Q: The target is a helix-turn-helix protein from Oxalobacteraceae: MQFNKNQFGVPQYPHDDARRLFVLASAIDLLERPTSSAIDDLTGIDKTTIDSEVDKLREQYGMVIHKFGEIYRIESWGKILNKEIVAKAMKAED

The starting nanobody, numbered sequentially, is: QVQLVETGGGLVQPGGSLRLSCTASGFPLSSFLMRWVRQAPGKGLEWLSGIIGRNDFTTYADSVKGRFTISRDNAKNTLYLQMNSLQPDDTAVYFCAAANLDGSGSSSRGGAPDYWGQGTQVTVSS

Predicted complex (target, then binder):
């Protein structure tokens, strides 16, 4: 099934879809300055929810993500996800 | 201030190829989220392709995947769209667009400032 894409080509997965978390992880990896506001601008994920969504990446997927000031940084992908897996969600690839 | 100028449009026969260029001035294009968008006669804007980040992460609309290739040359501060296997329904004005996603916006305000070129016409006709 094709999902609508926003003005930057980012797929707009349903709110409870796990691929929405993968888009978040991919956005943190791709942006030069991944702040909550920049992630929101790119992905459409509400900036006020990004801290809690990042917690899901930490707790459910074992990622190590630090926030330095306003900027998120992936320190470790853990054992479940990687750059290539989350990129598939960002590209809407199966 | 960012300025974007598209060139390389023209008339081409069906099945033909064309390469569009978008030269940026004011900032390095590597610092911006860059994309190609087109507008066919009487239609809305259609996003085609984007390039994100320092690693040239590329994305494509299904309508052009496999036929179009986005790339950039940071030394020339130029974004490219290589278009192959062109058909009459590819006829449109093609724009490049740039956004600086520095976190100044929100989802309720429509995001970061967006910069657009003037567009270049591509016509695919026998």
């Amino acid at each position: 099934m094709q999902f609508n894409k926003n003005q930057f080509g980012v797929p707009q997965y349903p709110h409870d879809d796990a691929r929405r978390l993968f888009v978040l992880a991919s956005a943190i990896d791709l942006l030069e300055r991944p702040t909550s506001s920049a992630i929101d601008d790119l992905t459409g994920i509400d900036k006020t929810t990004i801290d809690s969504e990042v917690d899901k990446l930490r707790e459910q997927y074992g990622m190590v993500i630090h926030k330095f000031g306003e900027i998120y940084r992936i320190e470790s992908w853990g054992k479940i996800l990687n750059k290539e897996i989350v990129a598939k969600a960002m590209k809407a690839e199966d | 201030q960012v300025q974007l100028v598209e060139t390389g449009g023209g008339l081409v026969q069906p099945g033909g190829s064309l390469r569009l260029s978008c030269t940026a001035s004011g900032f390095p294009l590597s610092s911006f989220l860059m994309r190609w968008v087109r507008q066919a006669p009487g239609k809305g804007l259609e996003w085609l392709s984007g390039i994100i980040g320092r690693n040239d992460f590329t994305t494509y609309a299904d309508s052009v995947k496999g036929r179009f290739t986005i790339s950039r040359d940071n030394a020339k501060n130029t974004l490219y769209l290589q278009m192959n296997s062109l058909q009459p329904d590819d006829t449109a004005v093609y724009f490049c667009a740039a956004a600086n996603l520095d976190g100044s916006g929100s989802s309720s305000r429509g995001g970061a400032p967006d910069y657009w070129g003037q567009g270049t016409q591509v016509t695919v006709s026998s």

A: All structures and binding outcomes here are computed, not measured.

Q: What comes of valine in place of binder Ile52, which contacts target Leu30, and isoleucine in place of Leu101, which contacts target Leu31, Asp41 and Leu42?

A: The variant is a poorer predicted binder. No reliable pose emerges to explain why, though both edits introduce subtle changes in hydrophobic shape.

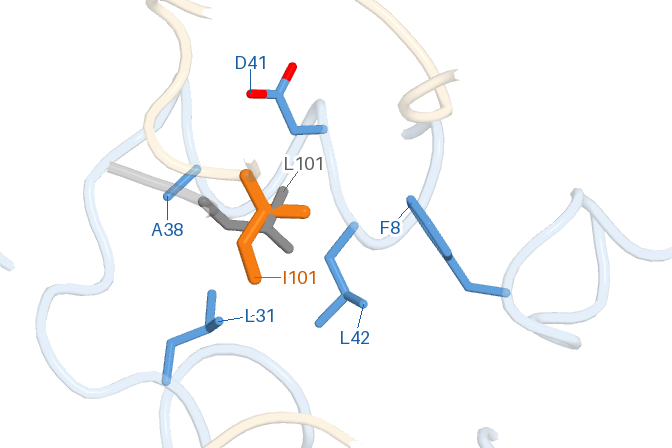
Isoleucine in place of Leu101 (old side chain gray, new orange), with target Phe8, Leu31, Asp41 and Leu42 in blue. Each close-up shows one of several predicted models, with close polar atoms joined by dashes; the text follows the consensus of the predictions, so the two can differ.

Q: How about lysine in place of Arg35, leucine in place of Ile52 and leucine in place of Ser106? On the target, Arg35 meets Phe8 and hydrogen-bonds to Gln7's backbone, Ile52 meets Leu30, and Ser106 grazes Asp41.

A: Predicted affinity decreases. The pose is too uncertain to reveal a cause.

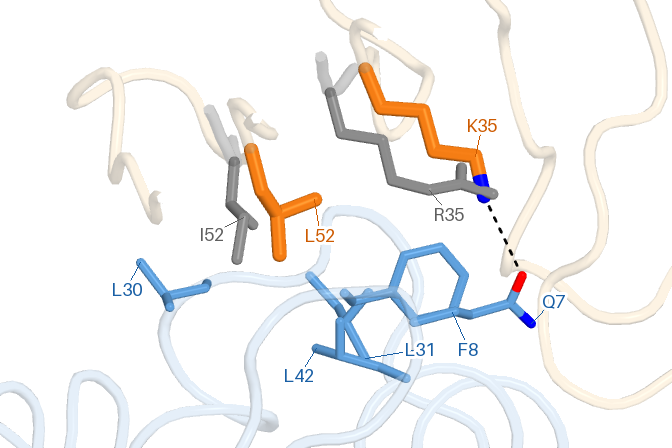
Lysine in place of Arg35 and leucine in place of Ile52, with target Gln7, Phe8 and Leu30.

Q: And proline in place of Leu33, leucine in place of Ile52 and glutamine in place of Thr58? These touch target Phe8, Leu30 and, faintly, Lys91, respectively.

A: This is inferior by the score. Those contacts persist and binder Arg109 gains a salt bridge to target Asp40, but binder Leu101 loses target Leu31. Proline may distort the nearby backbone.

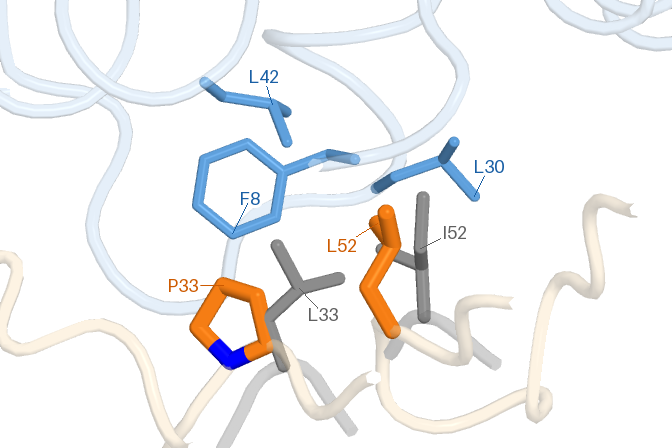
Leucine in place of Ile52 and proline in place of Leu33, with target Phe8, Leu30 and Leu42.

Q: What of tyrosine in place of Phe57, asparagine in place of Gly103 and aspartate in place of Ser107? Phe57 rests against target Leu30, Ala87, Met90 and Lys91; the others skim target Asp41 and Asp40.

A: They are predicted to weaken binding. Tyr57 hydrogen-bonds to target Ala87's backbone but leaves Met90. The added aspartate may also suit its acidic surroundings poorly.

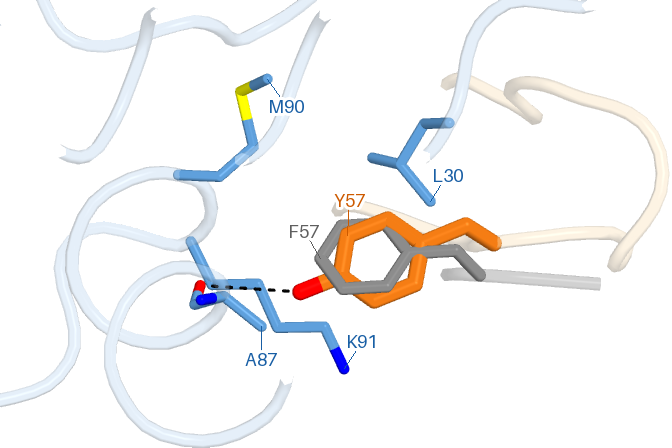
Tyrosine in place of Phe57, with target Leu30, Ala87, Met90 and Lys91.

Q: Take methionine in place of Gly53, valine in place of Ala99 and asparagine in place of Gly110. Ala99 contacts target Phe8, while the glycines brush target Leu30 and Gln7.

A: Predicted affinity decreases. Val99 keeps its contact, and binder Arg54 and Asn55 gain hydrogen bonds to target Leu30's backbone, so the contacts leave this unexplained.

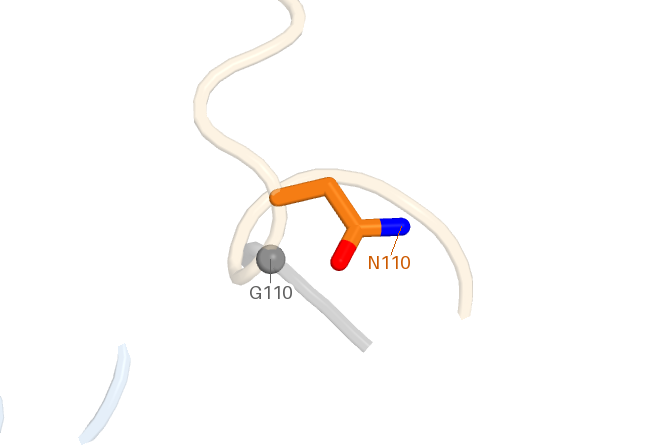
Asparagine in place of Gly110, with no target residue close enough to draw.

Q: What about arginine in place of Ser106, which grazes target Asp41, and proline in place of Ala112, which lacks a stable contact?

A: This better predicted binder becomes the incumbent. Pro112 settles against target Phe8 and Asp41, while Arg106 finds no lasting partner. Proline may stiffen CDR3, but either edit could be responsible.

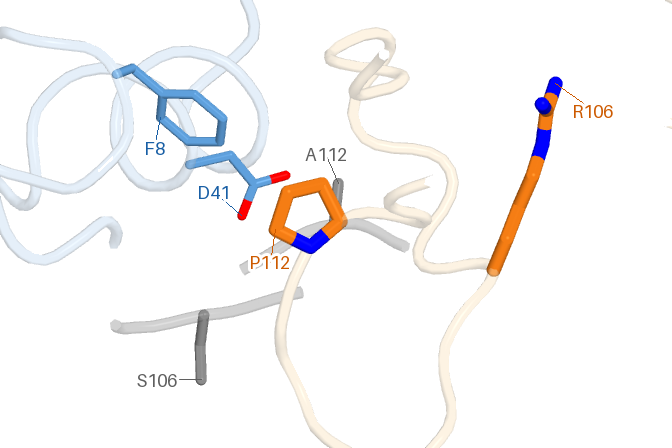
Arginine in place of Ser106 and proline in place of Ala112 near target Phe8 and Asp41, with the old binder overlaid on the new pose.

Q: Consider leucine in place of Arg54, tyrosine in place of Phe57 and glycine in place of Pro112. On the target, Arg54 skims Glu32, Phe57 covers the patch around Met90, and Pro112 meets Phe8 and Asp41.

A: The variant is far inferior by the score. It has no dependable pose; glycine may loosen the loop.

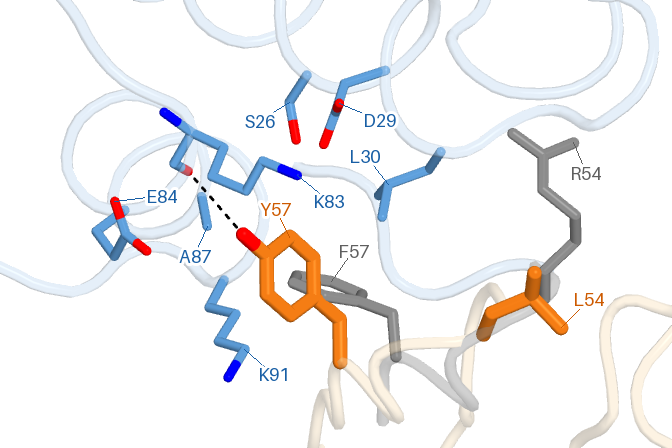
Tyrosine in place of Phe57 and leucine in place of Arg54, with target Leu30, Ala87 and Lys91.

Q: And arginine in place of Ala99, which abuts target Phe8, with leucine in place of Asp114, which brushes target Gln7?

A: Predicted affinity decreases sharply. The pose is uncertain, but arginine could be too bulky for alanine's space.

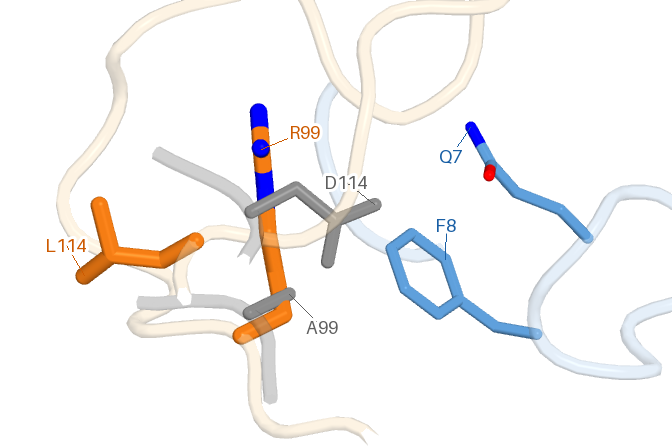
Arginine in place of Ala99 and leucine in place of Asp114, with target Gln7 and Phe8.

Q: What follows from tyrosine in place of Ile52, proline in place of Thr58 and threonine in place of Gly103? All touch the target lightly: Ile52 at Leu30 and Leu42, Thr58 at Lys91, and Gly103 around Ser37.

A: A much poorer predicted binder. Tyr52 reaches target Phe8 and hydrogen-bonds to its backbone, while Thr103 has no stable contact. Backbone strain from proline or the loss of glycine might outweigh that gain.

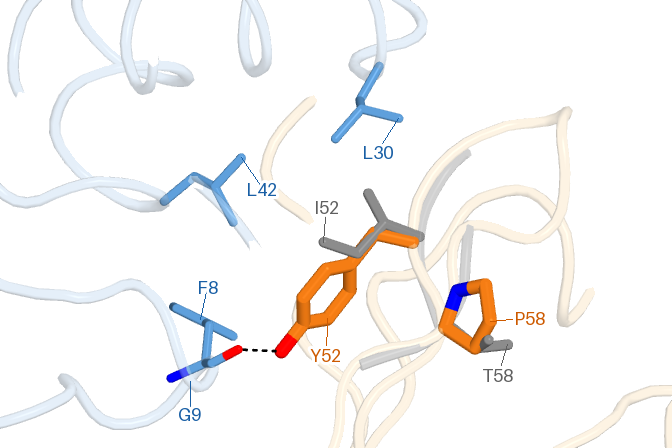
Tyrosine in place of Ile52 and proline in place of Thr58, with target Phe8, Leu30 and Leu42.

Q: How about isoleucine in place of Leu29, valine in place of Leu33 and alanine in place of Thr58? Leu29 has no regular partner, Leu33 contacts target Phe8, and Thr58 grazes target Lys91.

A: These are predicted to strengthen binding and are kept. Their own contacts are unchanged, but binder Ile52 firms up against target Leu30, and Asp102's backbone hydrogen-bonds to target Arg33, suggesting an indirect benefit.

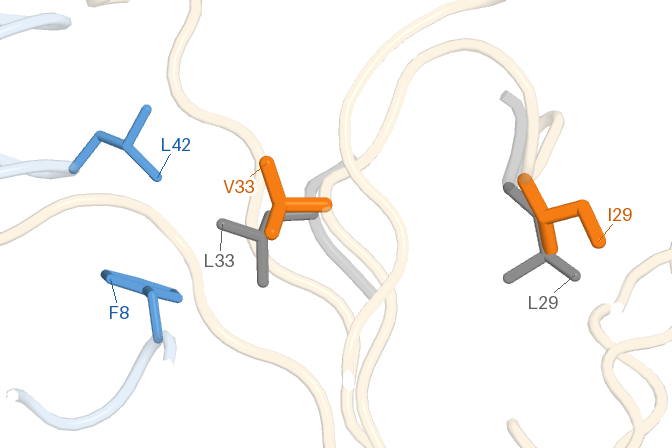
Valine in place of Leu33 and isoleucine in place of Leu29, with target Phe8 and Leu42.

Q: Take methionine in place of Arg35, tyrosine in place of Arg106 and lysine in place of Pro112. Arg35 holds target Gln7 and Phe8; Arg106 now forms a salt bridge with target Asp41, which Pro112 also touches.

A: Predicted affinity decreases greatly. The pose shifts and both positions lose target Asp41, which new hydrogen bonds to target Gln7 and Phe8 apparently cannot offset.

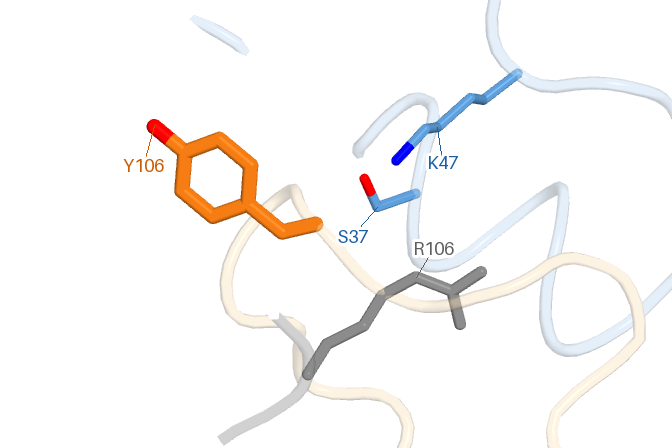
Tyrosine in place of Arg106 near target Ser37 and Lys47, with the old binder overlaid on the new pose.

Q: What of threonine in place of Ser31, leucine in place of Val33 and glycine in place of Asp102? These skim target Glu32, contact Phe8 and hydrogen-bond to Arg33, respectively.

A: Superior by the score, this becomes the incumbent. Gly102's backbone bonds to target Asp41, and binder Leu101 and Pro112 gain target Phe8, although binder Arg35 loses its hydrogen bond and Ile52 its packing. Removing a negative charge may let the loop approach the target's aspartate.

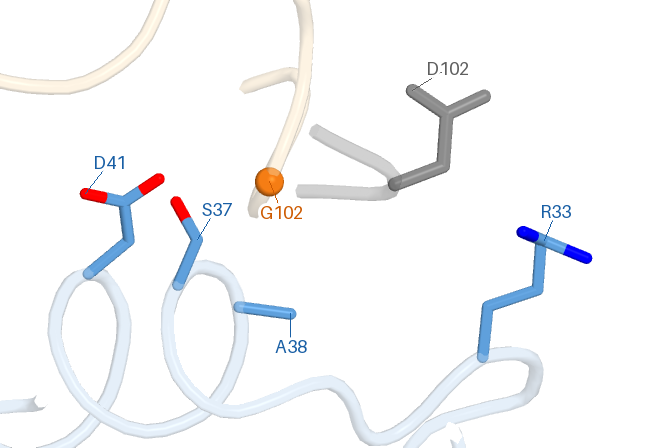
Glycine in place of Asp102, with target Arg33 and Asp41.

Q: And tyrosine in place of Gly102 with tyrosine in place of Pro112? Both contact target Asp41, and Pro112 also meets target Phe8.

A: That is a far poorer predicted binder. Tyr102 spreads across target Leu31, Glu32, Arg33 and Ala38, and Tyr112 hydrogen-bonds to target Gln7, but the backbone bond to target Asp41 disappears. Loop shape may matter more than added contact.

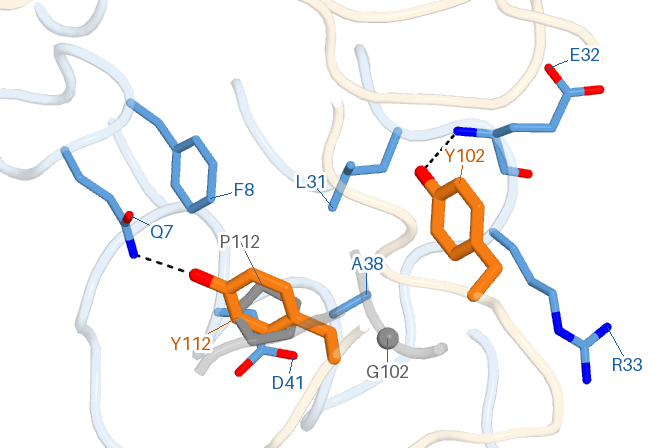
Tyrosine in place of both Gly102 and Pro112, with target Gln7, Phe8, Glu32 and Asp41.

Q: Consider isoleucine in place of Leu33, tryptophan in place of Asn55 and aspartate in place of Gly103. Leu33 meets target Phe8, Asn55 has no stable partner, and Gly103 brushes target Asp41.

A: The variant is inferior by the score. Ile33 keeps its contact, Trp55 only skims the target, and binder Lys65 gains a salt bridge to target Glu93. Repulsion between Asp103 and target Asp41 is one possible cost.

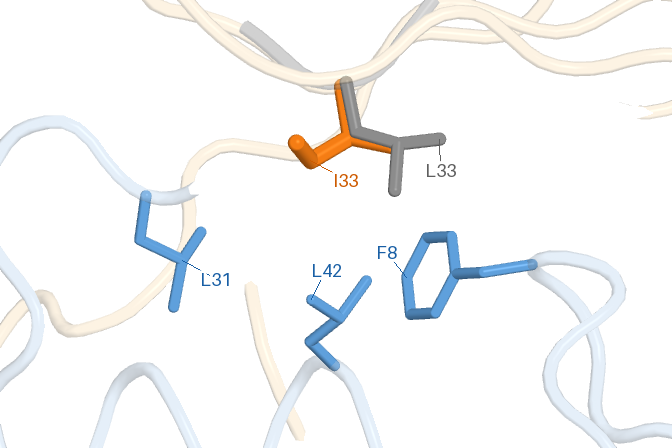
Isoleucine in place of Leu33, with target Phe8, Leu31 and Leu42.

Q: What about threonine in place of Leu101, leucine in place of Gly102 and lysine in place of Arg106? All engage target Asp41, and Leu101 also lies against target Phe8, Leu31 and Leu42.

A: They are predicted to weaken binding greatly. Of those contacts, only a faint touch from Thr101 survives. Losing the hydrophobic packing, backbone bond and salt bridge together probably explains it.

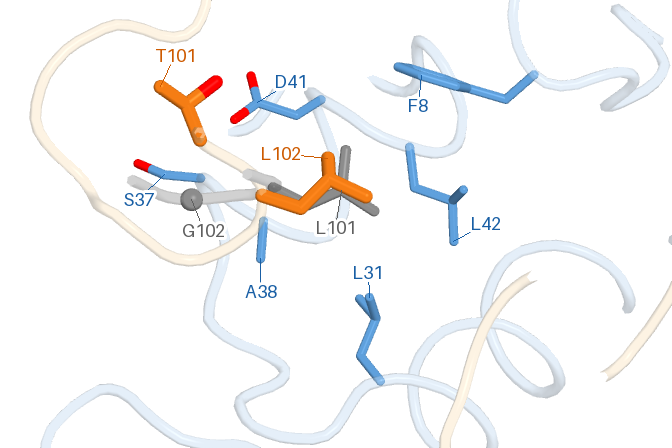
Threonine in place of Leu101 and leucine in place of Gly102, with target Phe8, Leu31, Asp41 and Leu42.

Q: And methionine in place of Arg35, which contacts target Phe8, with asparagine in place of Arg54, now salt-bridged to target Glu32?

A: Predicted affinity decreases steeply. Met35 keeps its contact, but the salt bridge goes, and binder Pro112 leaves target Phe8 and Asp41. Either loss could contribute.

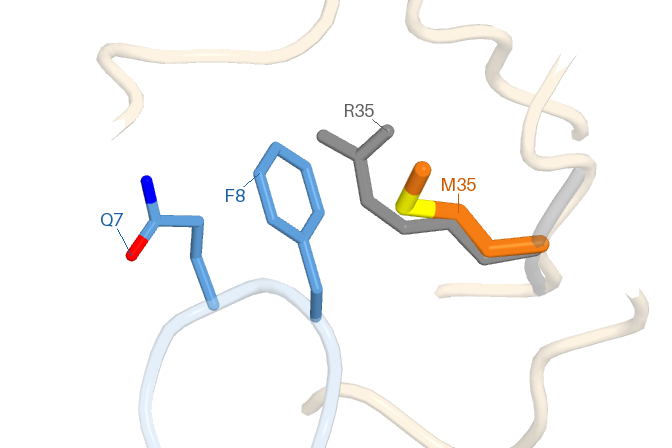
Methionine in place of Arg35, with target Gln7 and Phe8.

Q: How about glycine in place of Asn55, tyrosine in place of Phe57 and alanine in place of Leu101? Asn55 lacks a partner; the others cover the patches around target Met90 and Leu31.

A: This is far inferior by the score. Tyr57 keeps its packing and adds a hydrogen bond, whereas Ala101 reaches only target Ala38. The lost leucine contacts are a likely cause.

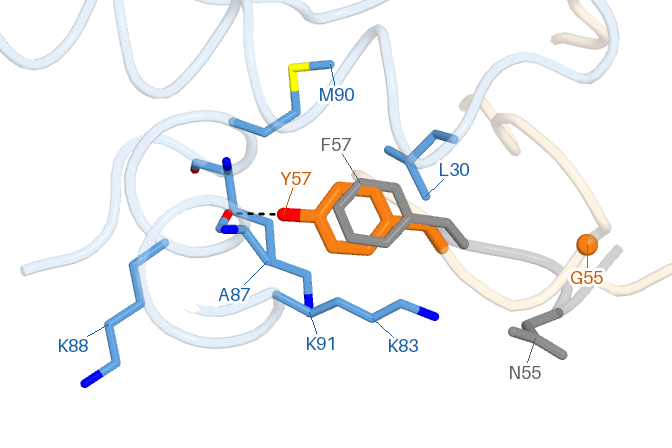
Tyrosine in place of Phe57 and glycine in place of Asn55, with target Leu30, Ala87, Met90 and Lys91.

Q: Which design is best overall?

A: The incumbent carrying Ile29, Thr31, Ala58, Gly102, Arg106 and Pro112, with Leu33 restored. It is a far better predicted binder than the start, with a confidently modelled interface: QVQLVETGGGLVQPGGSLRLSCTASGFPISTFLMRWVRQAPGKGLEWLSGIIGRNDFATYADSVKGRFTISRDNAKNTLYLQMNSLQPDDTAVYFCAAANLGGSGRSSRGGPPDYWGQGTQVTVSS

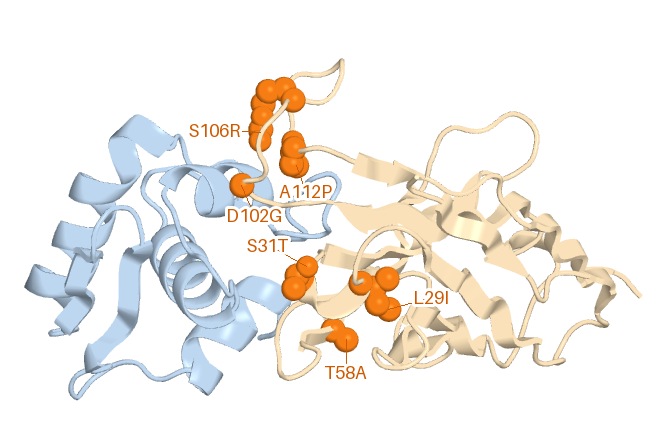
The final complex, with the target pale blue, the binder pale orange and side chains that differ from the start as orange spheres.

Q: What does this target want from a binder?

A: The predictions favor enclosing target Phe8 with binder Leu33, Arg35, Trp47, a small Ala99, Leu101 and Pro112. Hydrophobic Leu101 also covers target Leu31 and Leu42, while aromatic Phe57 covers target Leu30, Ala87, Met90 and Lys91. Binder Arg54 and Arg106 complement target Glu32 and Asp41, and Gly102 offers the latter a backbone hydrogen bond. Framework Tyr60 and Asp62 bond to target Lys5 and Gln2.

Because the edits come in groups, individual preferences remain tentative. The predictions lean against bulk at binder positions 99 and 102, shortening Leu101, tyrosine at 57, and replacing Gly103, Pro112 or the interface arginines, even where new hydrogen bonds appear.